# Reading an antibody interface on protein phosphatase 5

An arginine is the most distinctive feature of this site: a long, positively charged side chain on a helix, met at the outset by an acid from each antibody chain. The target is the protein phosphatase 5 catalytic subunit from amniotes, and the stretch shown is its tetratricopeptide-repeat region, known for docking the chaperone Hsp90. The binder is an antibody Fv, with a heavy chain (HC) and a light chain (LC).

All structures and binding outcomes here are computed from predicted interfaces; none has been measured.

Target sequence: AKDYENAIKFYSQAIELNPSNAIYYGNRSLAYLRTECYGYALADATRAIELDKKYIKGYYRRAASNMALGKFRAALRDYETILSGSVGQGEGPGP

Starting binder: VH: EVQLLESGGGLEQPGGSLRLSCVVSGFTFRDYTMNWVRQAPGKGLEWVAIIFTYIRKTYHADSVKGRFTISRDDSKNTLFLQMNNLRAEDTAVYYCTTETYSRSVEGMAFWGQGTLVTVSS VL: DIVMTQSPLSLPVSPGEPASISCRSTQSLLQEGDNELDWYLQKPGQSPQLLIYLASKRASGVPDRFSGSGSGTYFTLKISRVEAEDFGVYYCVQGLIAPLTFGQGTKLEIK

Modelled complex:
Amino acid sequence: AKDYENAIKFYSQAIELNPSNAIYYGNRSLAYLRTECYGYALADATRAIELDKKYIKGYYRRAASNMALGKFRAALRDYETILSGSVGQGEGPGP
Amino acid sequence: EVQLLESGGGLEQPGGSLRLSCVVSGFTFRDYTMNWVRQAPGKGLEWVAIIFTYIRKTYHADSVKGRFTISRDDSKNTLFLQMNNLRAEDTAVYYCTTETYSRSVEGMAFWGQGTLVTVSS
Amino acid sequence: DIVMTQSPLSLPVSPGEPASISCRSTQSLLQEGDNELDWYLQKPGQSPQLLIYLASKRASGVPDRFSGSGSGTYFTLKISRVEAEDFGVYYCVQGLIAPLTFGQGTKLEIK
Repeated sequence: AKDYENAIKFYSQAIELNPSNAIYYGNRSLAYLRTECYGYALADATRAIELDKKYIKGYYRRAASNMALGKFRAALRDYETILSGSVGQGEGPGP
Repeated sequence: EVQLLESGGGLEQPGGSLRLSCVVSGFTFRDYTMNWVRQAPGKGLEWVAIIFTYIRKTYHADSVKGRFTISRDDSKNTLFLQMNNLRAEDTAVYYCTTETYSRSVEGMAFWGQGTLVTVSS
Repeated sequence: DIVMTQSPLSLPVSPGEPASISCRSTQSLLQEGDNELDWYLQKPGQSPQLLIYLASKRASGVPDRFSGSGSGTYFTLKISRVEAEDFGVYYCVQGLIAPLTFGQGTKLEIK
């Protein structure tokens, strides 16, 4: 728990220095998921995808956030996007 | 041709159990998220449960949580609903149906013909 | 839970007349530019059949006399000229947040 709270602080600082890095938003989204801050996790995942439409982990983060919020159809669409190969192939779900 | 065929309905006493089945053909069953939806006689539609294909999670309506369990056997193309501790208010026609993907596929929703469950003392 | 409210609950109409059915939700159904609202028709003795998805898109095989509109919390299904096969009960359903919830139904019946 403390590791994820520290990750949130770290990636928030990284975003201040480089607000165009999709990976920072994706990593902060994961930390928000693990601390059950699902609304914040969704917002960060959405921003990551906006910055890089080919960032596979962004779609995984958004799907997980939407599942936790009960938005099942939205989550399924993101999983379908990943499985259809419309974003980079060969990448799986990250940590 | 797509077919969803429910079975296992019938008359049961309060506190009893039934197991519904839905045998599917005409599409690749393991790729579809599935629901049970019920309709009490003369009443509207009520969602009962969902089982996801990708993450294999299940969710149940509060009215049936702890009493009903949705499950699937992909090798037999079959969806199930285990119904325990039945109550009179569970009396309904039970439909199996597919979850709709609406953004990347035209809205197609497949529904079975339904199976009647009657719970009466 | 998102509550879906339909109006009217009963709609008598003669064949050839237009019909309009409304559906209101307690929360916005808008998700990334799409409204997660579907319309179904259940004819007597039959399973529900999908008419409209994402508030305004006709399902495969649905005649163009059916149209859906609306956004956010208020949605309308219109039938430009009711035909004999259109009678039955119409349901809206939200697909945004589980549990999926249906309106009470609107019975379209012959006047």

Numbering is sequential along each chain, not an antibody scheme.

The arginine is target R73, paired with HC E99 and LC D38. Around it lie more positive charges (R62, K71, R77), a greasy strip (M67, F72, L76, Y79, L83) and polar N66. In the starting model, HC I50, F52 and Y59 cover F72, while LC E32 and E36 pair with R62 and R77. Each mutant below is built on the current lead, which at first is the starting binder.

## HC Y to I at position 101, with LC L to A at position 96

HC Y101, in CDR-H3, packs against target L76 and E80. LC L96, in CDR-L3, makes only light contact with G70, K71 and F72. The double mutant trades both for smaller side chains.

Predicted binding is essentially unchanged, and the starting binder remains the current lead. I101 now only grazes E80, and A96 keeps the same light contacts. Elsewhere, LC E36 gains a salt bridge with R73, while LC Q31 loses its hydrogen bond to K71. The new charge pair may offset the lost tyrosine packing.

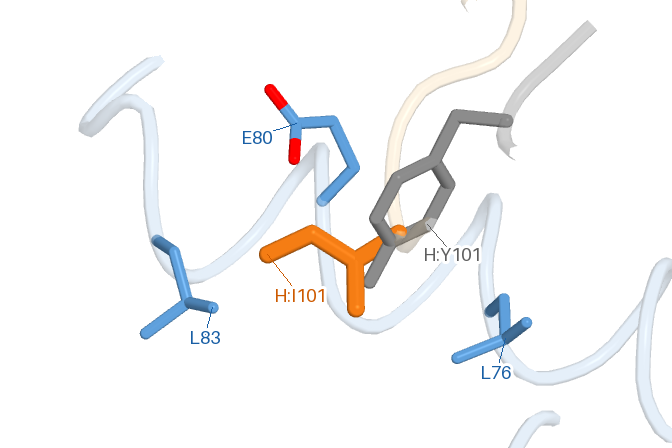
HC Y to I at position 101, old side chain gray, new one orange and target residues L76, E80 and L83 blue, with the old binder laid onto the new pose. The close-ups each come from a single predicted structure, whose polar contacts are dashed; the discussion ignores those that don't recur across predictions.

## LC Q to H at position 31, with LC E to Q at position 32

Both residues sit in CDR-L1. Q31 hydrogen-bonds to target K71 and packs on A74; E32 forms a salt bridge with R62.

This mutant is predicted to bind more tightly, and it becomes the current lead. H31 and Q32 both hydrogen-bond to N66, and H31 also packs on K71. LC D34 gains a salt bridge with R77, though HC Y59 loses its packing on M67. Polar side chains facing a polar asparagine plausibly help, but the two mutations cannot be credited separately.

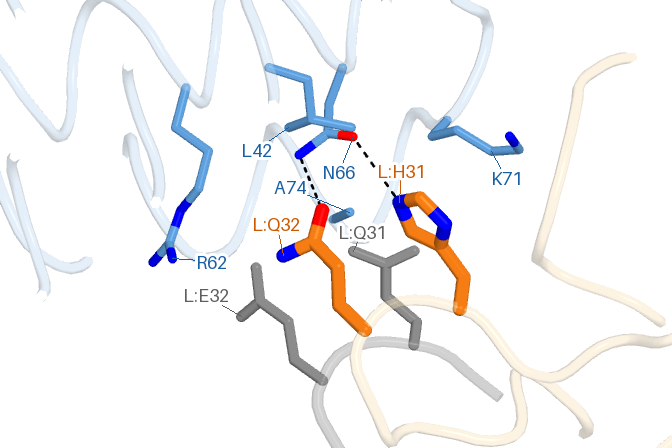
LC Q to H at position 31 and E to Q at position 32, with target residues L42, R62, N66, K71 and A74.

## LC E to T at position 36, with LC L to I at position 96

In the current lead, E36 of CDR-L1 holds target R77 through a salt bridge, and L96 of CDR-L3 packs on K71. The mutations bring in a short, uncharged threonine and a branched isoleucine.

The modelled interaction gets weaker, so the lead is retained. T36 packs on R73 and hydrogen-bonds to R77, while I96 touches G70 and K71 only lightly. H31 and Q32 both lose their hydrogen bonds to N66, despite small gains by HC Y59 at M67 and LC A98 at G70. A likely contributor is that threonine has no negative charge to offer an arginine.

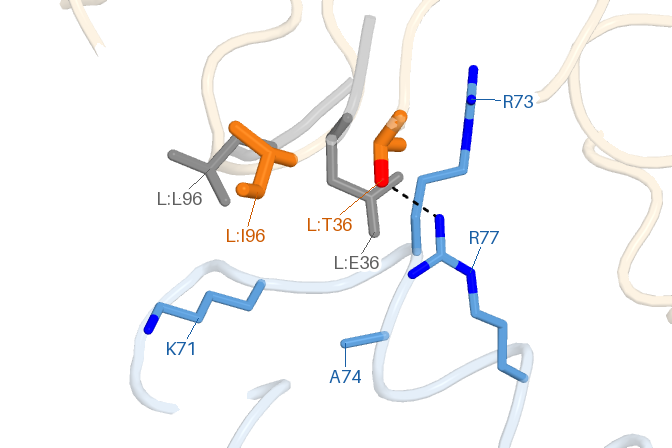
LC E to T at position 36 and L to I at position 96, with target residues K71, R73, A74 and R77.

## HC E to H at position 99, with LC D to N at position 38

These are the two acids that grip target R73, one from CDR-H3 and one from CDR-L1. The mutant replaces both with side chains that lack a negative charge.

It is expected to be a far weaker binder, and the current lead stays in place. The model settles on no trustworthy arrangement, so there are no new contacts to read. Removing both partners of R73 at once is the probable cause; their individual shares stay unknown.

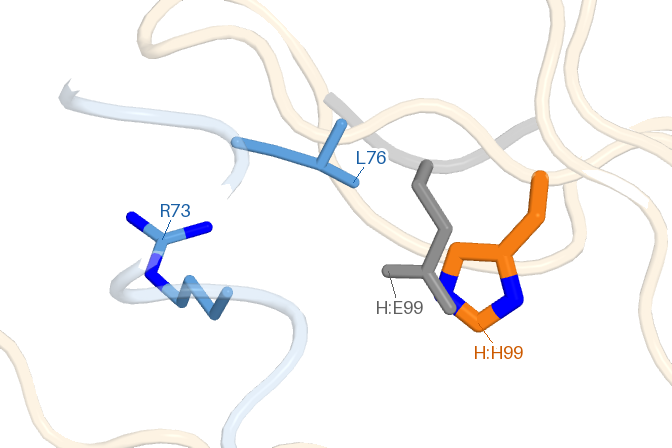
HC E to H at position 99, with target residues R73 and L76.

## LC H to Q at position 31, with LC D to W at position 38

The first mutation restores the starting residue at position 31, where H31 hydrogen-bonds to target N66 and packs on K71. The second replaces D38, the salt-bridge partner of R73, with a large, neutral aromatic.

Predicted binding is far weaker, and the current lead does not change. Again the pose is too uncertain for contacts to be described. Since the starting binder already carried Q31, suspicion falls more on the tryptophan, which cannot neutralize R73, but the pair is not separated.

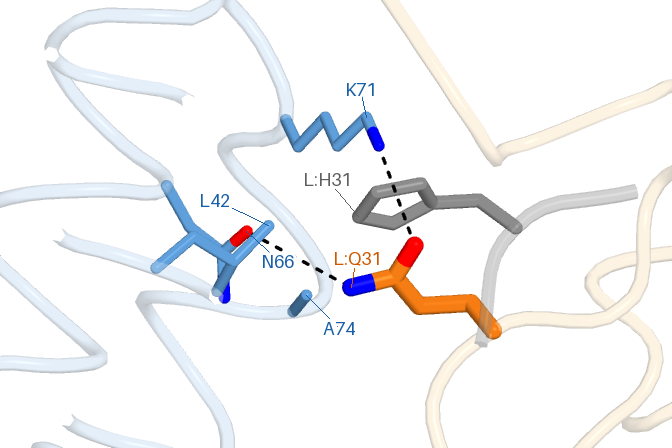
LC H to Q at position 31, with target residues L42, N66, K71 and A74.

## LC L to E at position 96, with LC L to D at position 100

Both leucines belong to CDR-L3. L96 packs on target K71, and L100 packs on F72. The mutations place two acids beside a basic patch.

Even so, the mutant is predicted to bind more weakly, and the lead is kept. The acids do find partners: E96 packs on K71 and forms a salt bridge with it, and D100 forms one with R73. But L100's packing on F72 is gone, as are HC Y101's contact with E80 and LC I97's with G70. The added charge pairs may not repay the lost greasy contact.

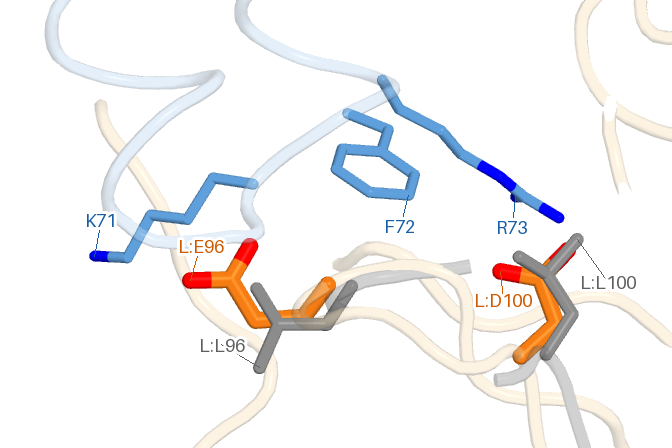
LC L to E at position 96 and L to D at position 100, with target residues K71, F72 and R73.

## LC I to V at position 97

I97, in CDR-L3, packs on target G70. Valine is the same kind of side chain, one carbon shorter.

The modelled interaction holds level, and the current lead stands. V97 packs on G70 and K71, while neighbouring A98 loses its packing on F72. The close match in shape and greasiness probably explains the small effect.

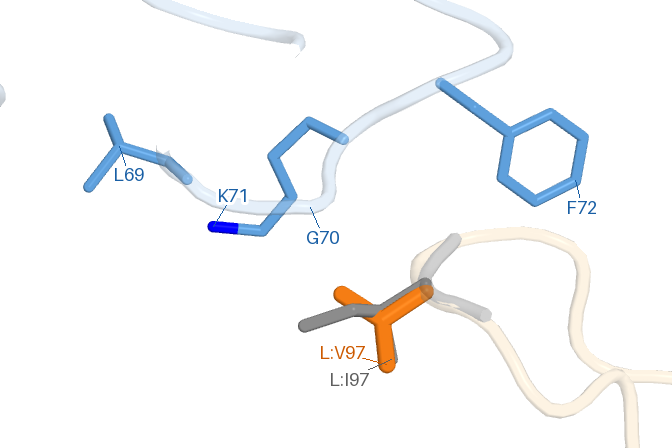
LC I to V at position 97, with target residues L69, G70, K71 and F72.

## HC G to D at position 107, with LC D to V at position 38

G107, in CDR-H3, only brushes target R73, whereas LC D38 forms a salt bridge with it. The mutant adds an acid on the heavy chain and removes one from the light chain.

It is expected to be a much weaker binder, and the lead is unchanged. No dependable pose emerges. Valine cannot pair with R73, and the new aspartate apparently does not compensate, though it could also do harm of its own.

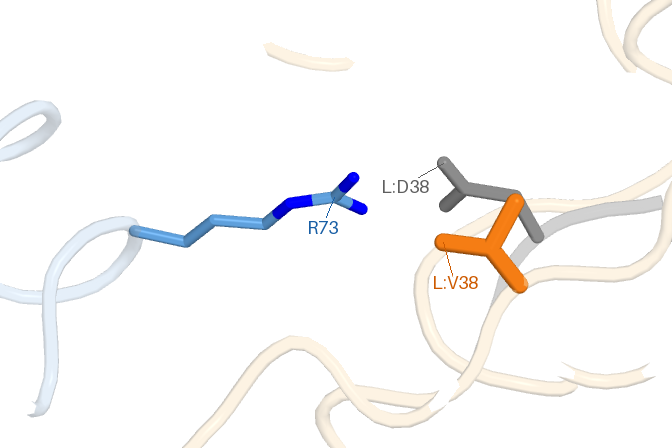
LC D to V at position 38, with target residue R73.

## HC Y to H at position 101

Y101 again packs on target L76 and E80 in the current lead. Histidine is smaller and more polar.

Predicted binding is stronger, and this mutant becomes the current lead. Yet H101 makes no lasting contact with the target, and HC E106 loses a salt bridge with R77. The contacts do not explain the gain; they suggest only that the tyrosine's packing is dispensable.

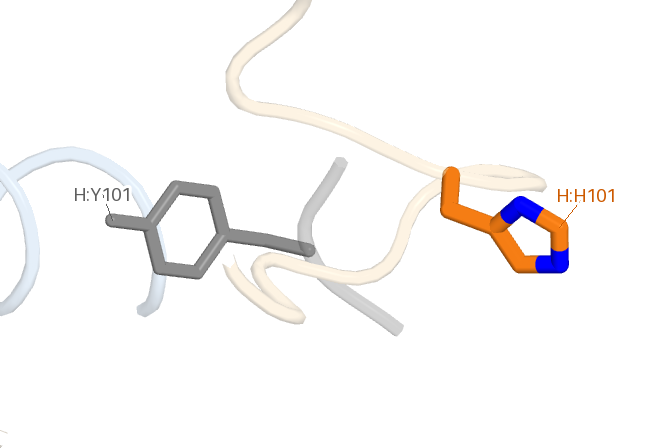
HC Y to H at position 101, with the old binder laid onto the new pose and no target residue close enough to be drawn.

## HC I to L at position 50

I50, in CDR-H2, packs on target F72. Leucine has the same size but branches differently.

The mutant is predicted to bind about as well as the lead, which is retained. L50 still packs on F72. Around it, K57 packs on M67, the Y59 side chain hydrogen-bonds to M67's backbone and E106 regains its salt bridge with R77, while I55 loses Y79. F72 seems to accept either greasy shape.

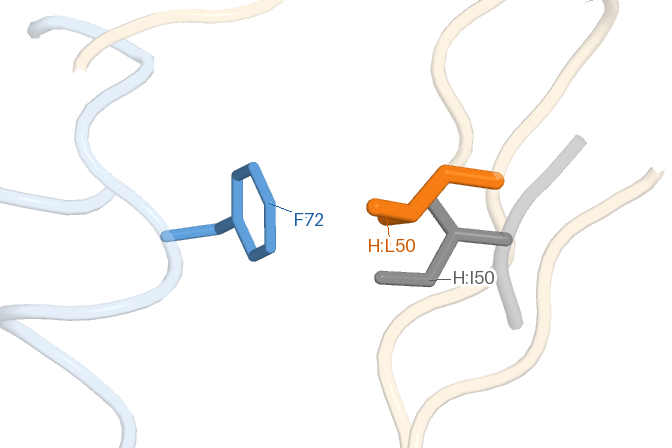
HC I to L at position 50, with target residue F72.

## HC R to K at position 103, with LC G to P at position 95

R103, in CDR-H3, packs on target L83. LC G95, in CDR-L3, lightly touches R73. Lysine preserves the positive charge; proline stiffens the loop.

This mutant is expected to be a far weaker binder, and the lead remains. K103 has no steady contact, while P95 packs on R73. HC Y59 gains M67 and HC E99 gains L76, but LC E36 no longer packs on R73. Charge alone may not replace arginine's broader side chain, although proline could share the blame.

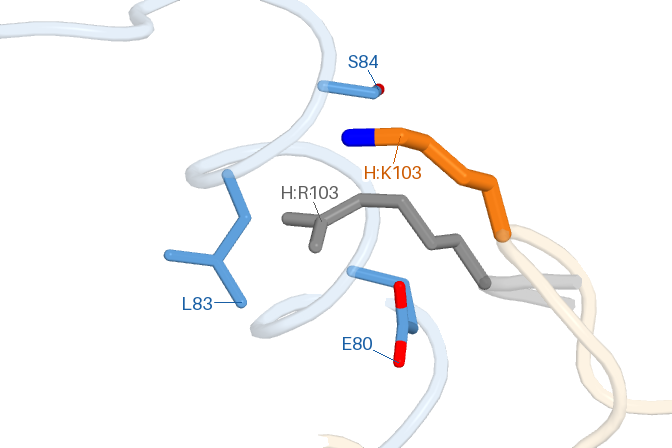
HC R to K at position 103, with target residues E80, L83 and S84.

## HC F to L at position 52, with LC G to A at position 95

F52, in CDR-H2, packs on target M67, F72 and L76; LC G95 makes slight contact with R73.

The modelled interaction gets stronger, and the mutant becomes the current lead. L52 keeps M67 and F72 but gives up L76, and A95 packs on R73. HC T33 also loses L76, and LC A98 loses F72. Leucine may be greasy enough for this surface without an aromatic ring, but the credit is shared with A95.

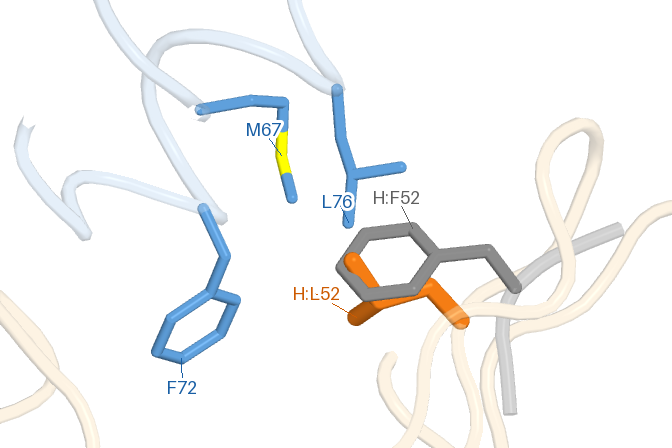
HC F to L at position 52, with target residues M67, F72 and L76.

## HC T to A at position 53, with HC Y to L at position 54

Both residues sit in CDR-H2. T53 barely meets target L76, while Y54 packs on Y79 and L83.

The mutant is predicted to bind more weakly, leaving the lead in place. A53 keeps its predecessor's faint contact. L54 holds Y79 but loses L83, plausibly because leucine is smaller than tyrosine.

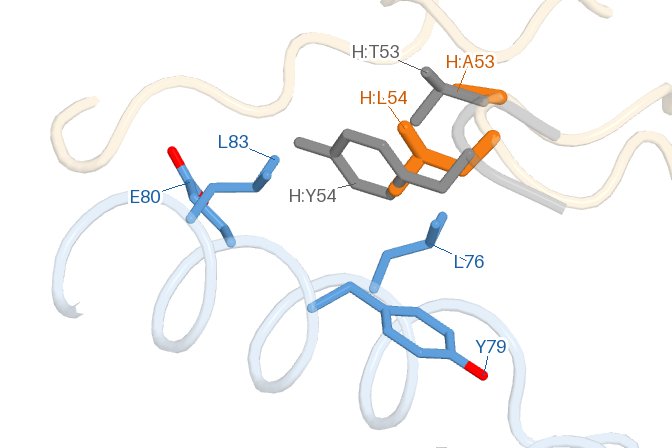
HC Y to L at position 54 and T to A at position 53, with target residues L76, Y79, E80 and L83.

## HC I to V at position 55, with HC A to H at position 109

I55, in CDR-H2, packs on target M67 and Y79. A109, in CDR-H3, has no steady target contact.

Predicted binding barely moves, and the lead is kept. V55 retains Y79 but not M67, and H109 stays out of contact. Valine probably preserves enough greasy surface.

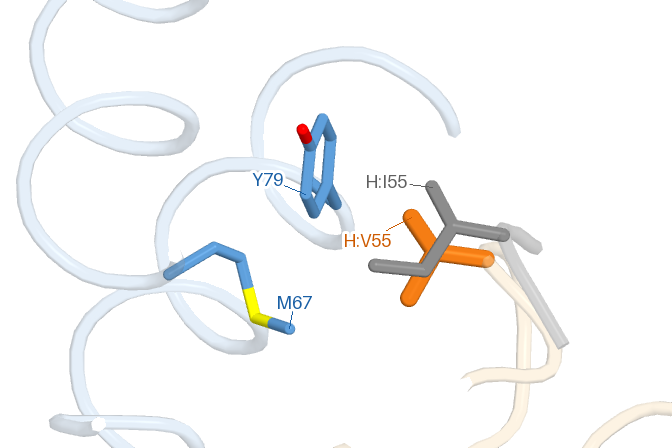
HC I to V at position 55, with target residues M67 and Y79.

## HC R to E at position 103, with LC L to F at position 54

In the current lead, R103 hydrogen-bonds to target S84. LC L54, in CDR-L2, lightly touches R73 and R77.

Predicted binding is far weaker, so the lead survives. E103 finds no steady contact, while F54 packs on R77. Reversing the charge and losing the S84 bond may both hurt, though F54's effect is not isolated.

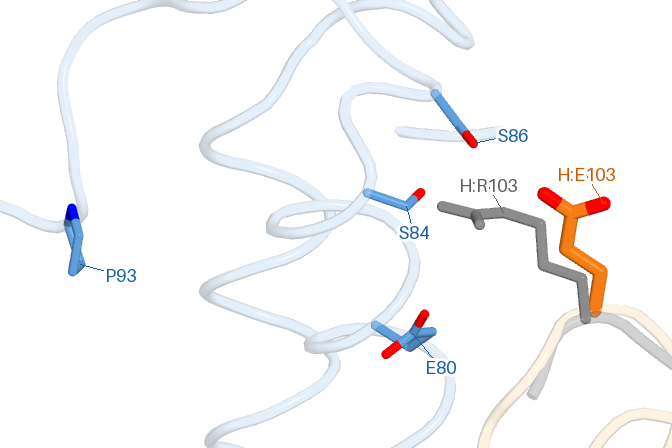
HC R to E at position 103, with target residues E80, S84, S86 and P93.

## The overall best

The best design is the mutant with HC L52 and LC A95, which also carries HC H101, LC H31 and LC Q32. It is predicted to bind far more tightly than the starting binder, with moderate confidence in its modelled interface.

Final binder: VH: EVQLLESGGGLEQPGGSLRLSCVVSGFTFRDYTMNWVRQAPGKGLEWVAIILTYIRKTYHADSVKGRFTISRDDSKNTLFLQMNNLRAEDTAVYYCTTETHSRSVEGMAFWGQGTLVTVSS VL: DIVMTQSPLSLPVSPGEPASISCRSTQSLLHQGDNELDWYLQKPGQSPQLLIYLASKRASGVPDRFSGSGSGTYFTLKISRVEAEDFGVYYCVQALIAPLTFGQGTKLEIK

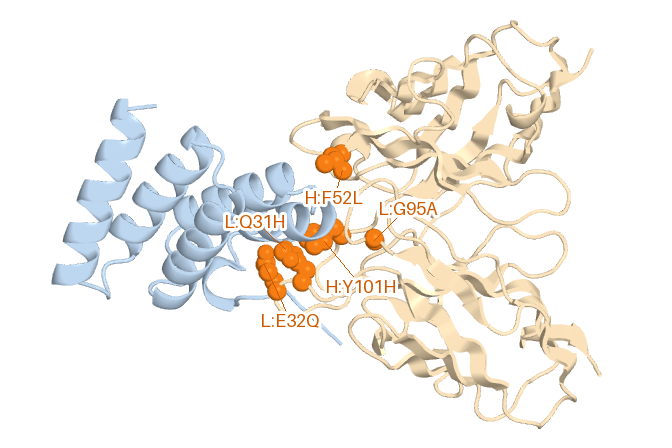
The whole final complex, target pale blue and binder pale orange, with side chains that differ from the start as orange spheres.

## What this target wants from a binder

The predictions favor acids facing the arginines. LC D38 is the clearest case: asparagine, tryptophan and valine all accompany large losses, though always alongside another mutation. HC E99 and LC E36 fit the same pattern, each on a single paired test.

The greasy strip wants greasy partners. Around F72 and M67, isoleucine or leucine serves at HC 50, and leucine at HC 52 belongs to the best design. Valine is tolerated at HC 55 and LC 97. Tyrosine at HC 54 and leucine at LC 100 look worth keeping, and acids in CDR-L3 are best avoided even beside basic residues.

Near N66, polar H31 and Q32 on the light chain are favored as a pair. HC R103 deserves caution, since both lysine and glutamate coincide with large losses. HC 101 needs no large aromatic, and histidine is preferred there for reasons the contacts leave open. At LC 95, alanine appears in a gain and proline in a loss, but neither was tested alone.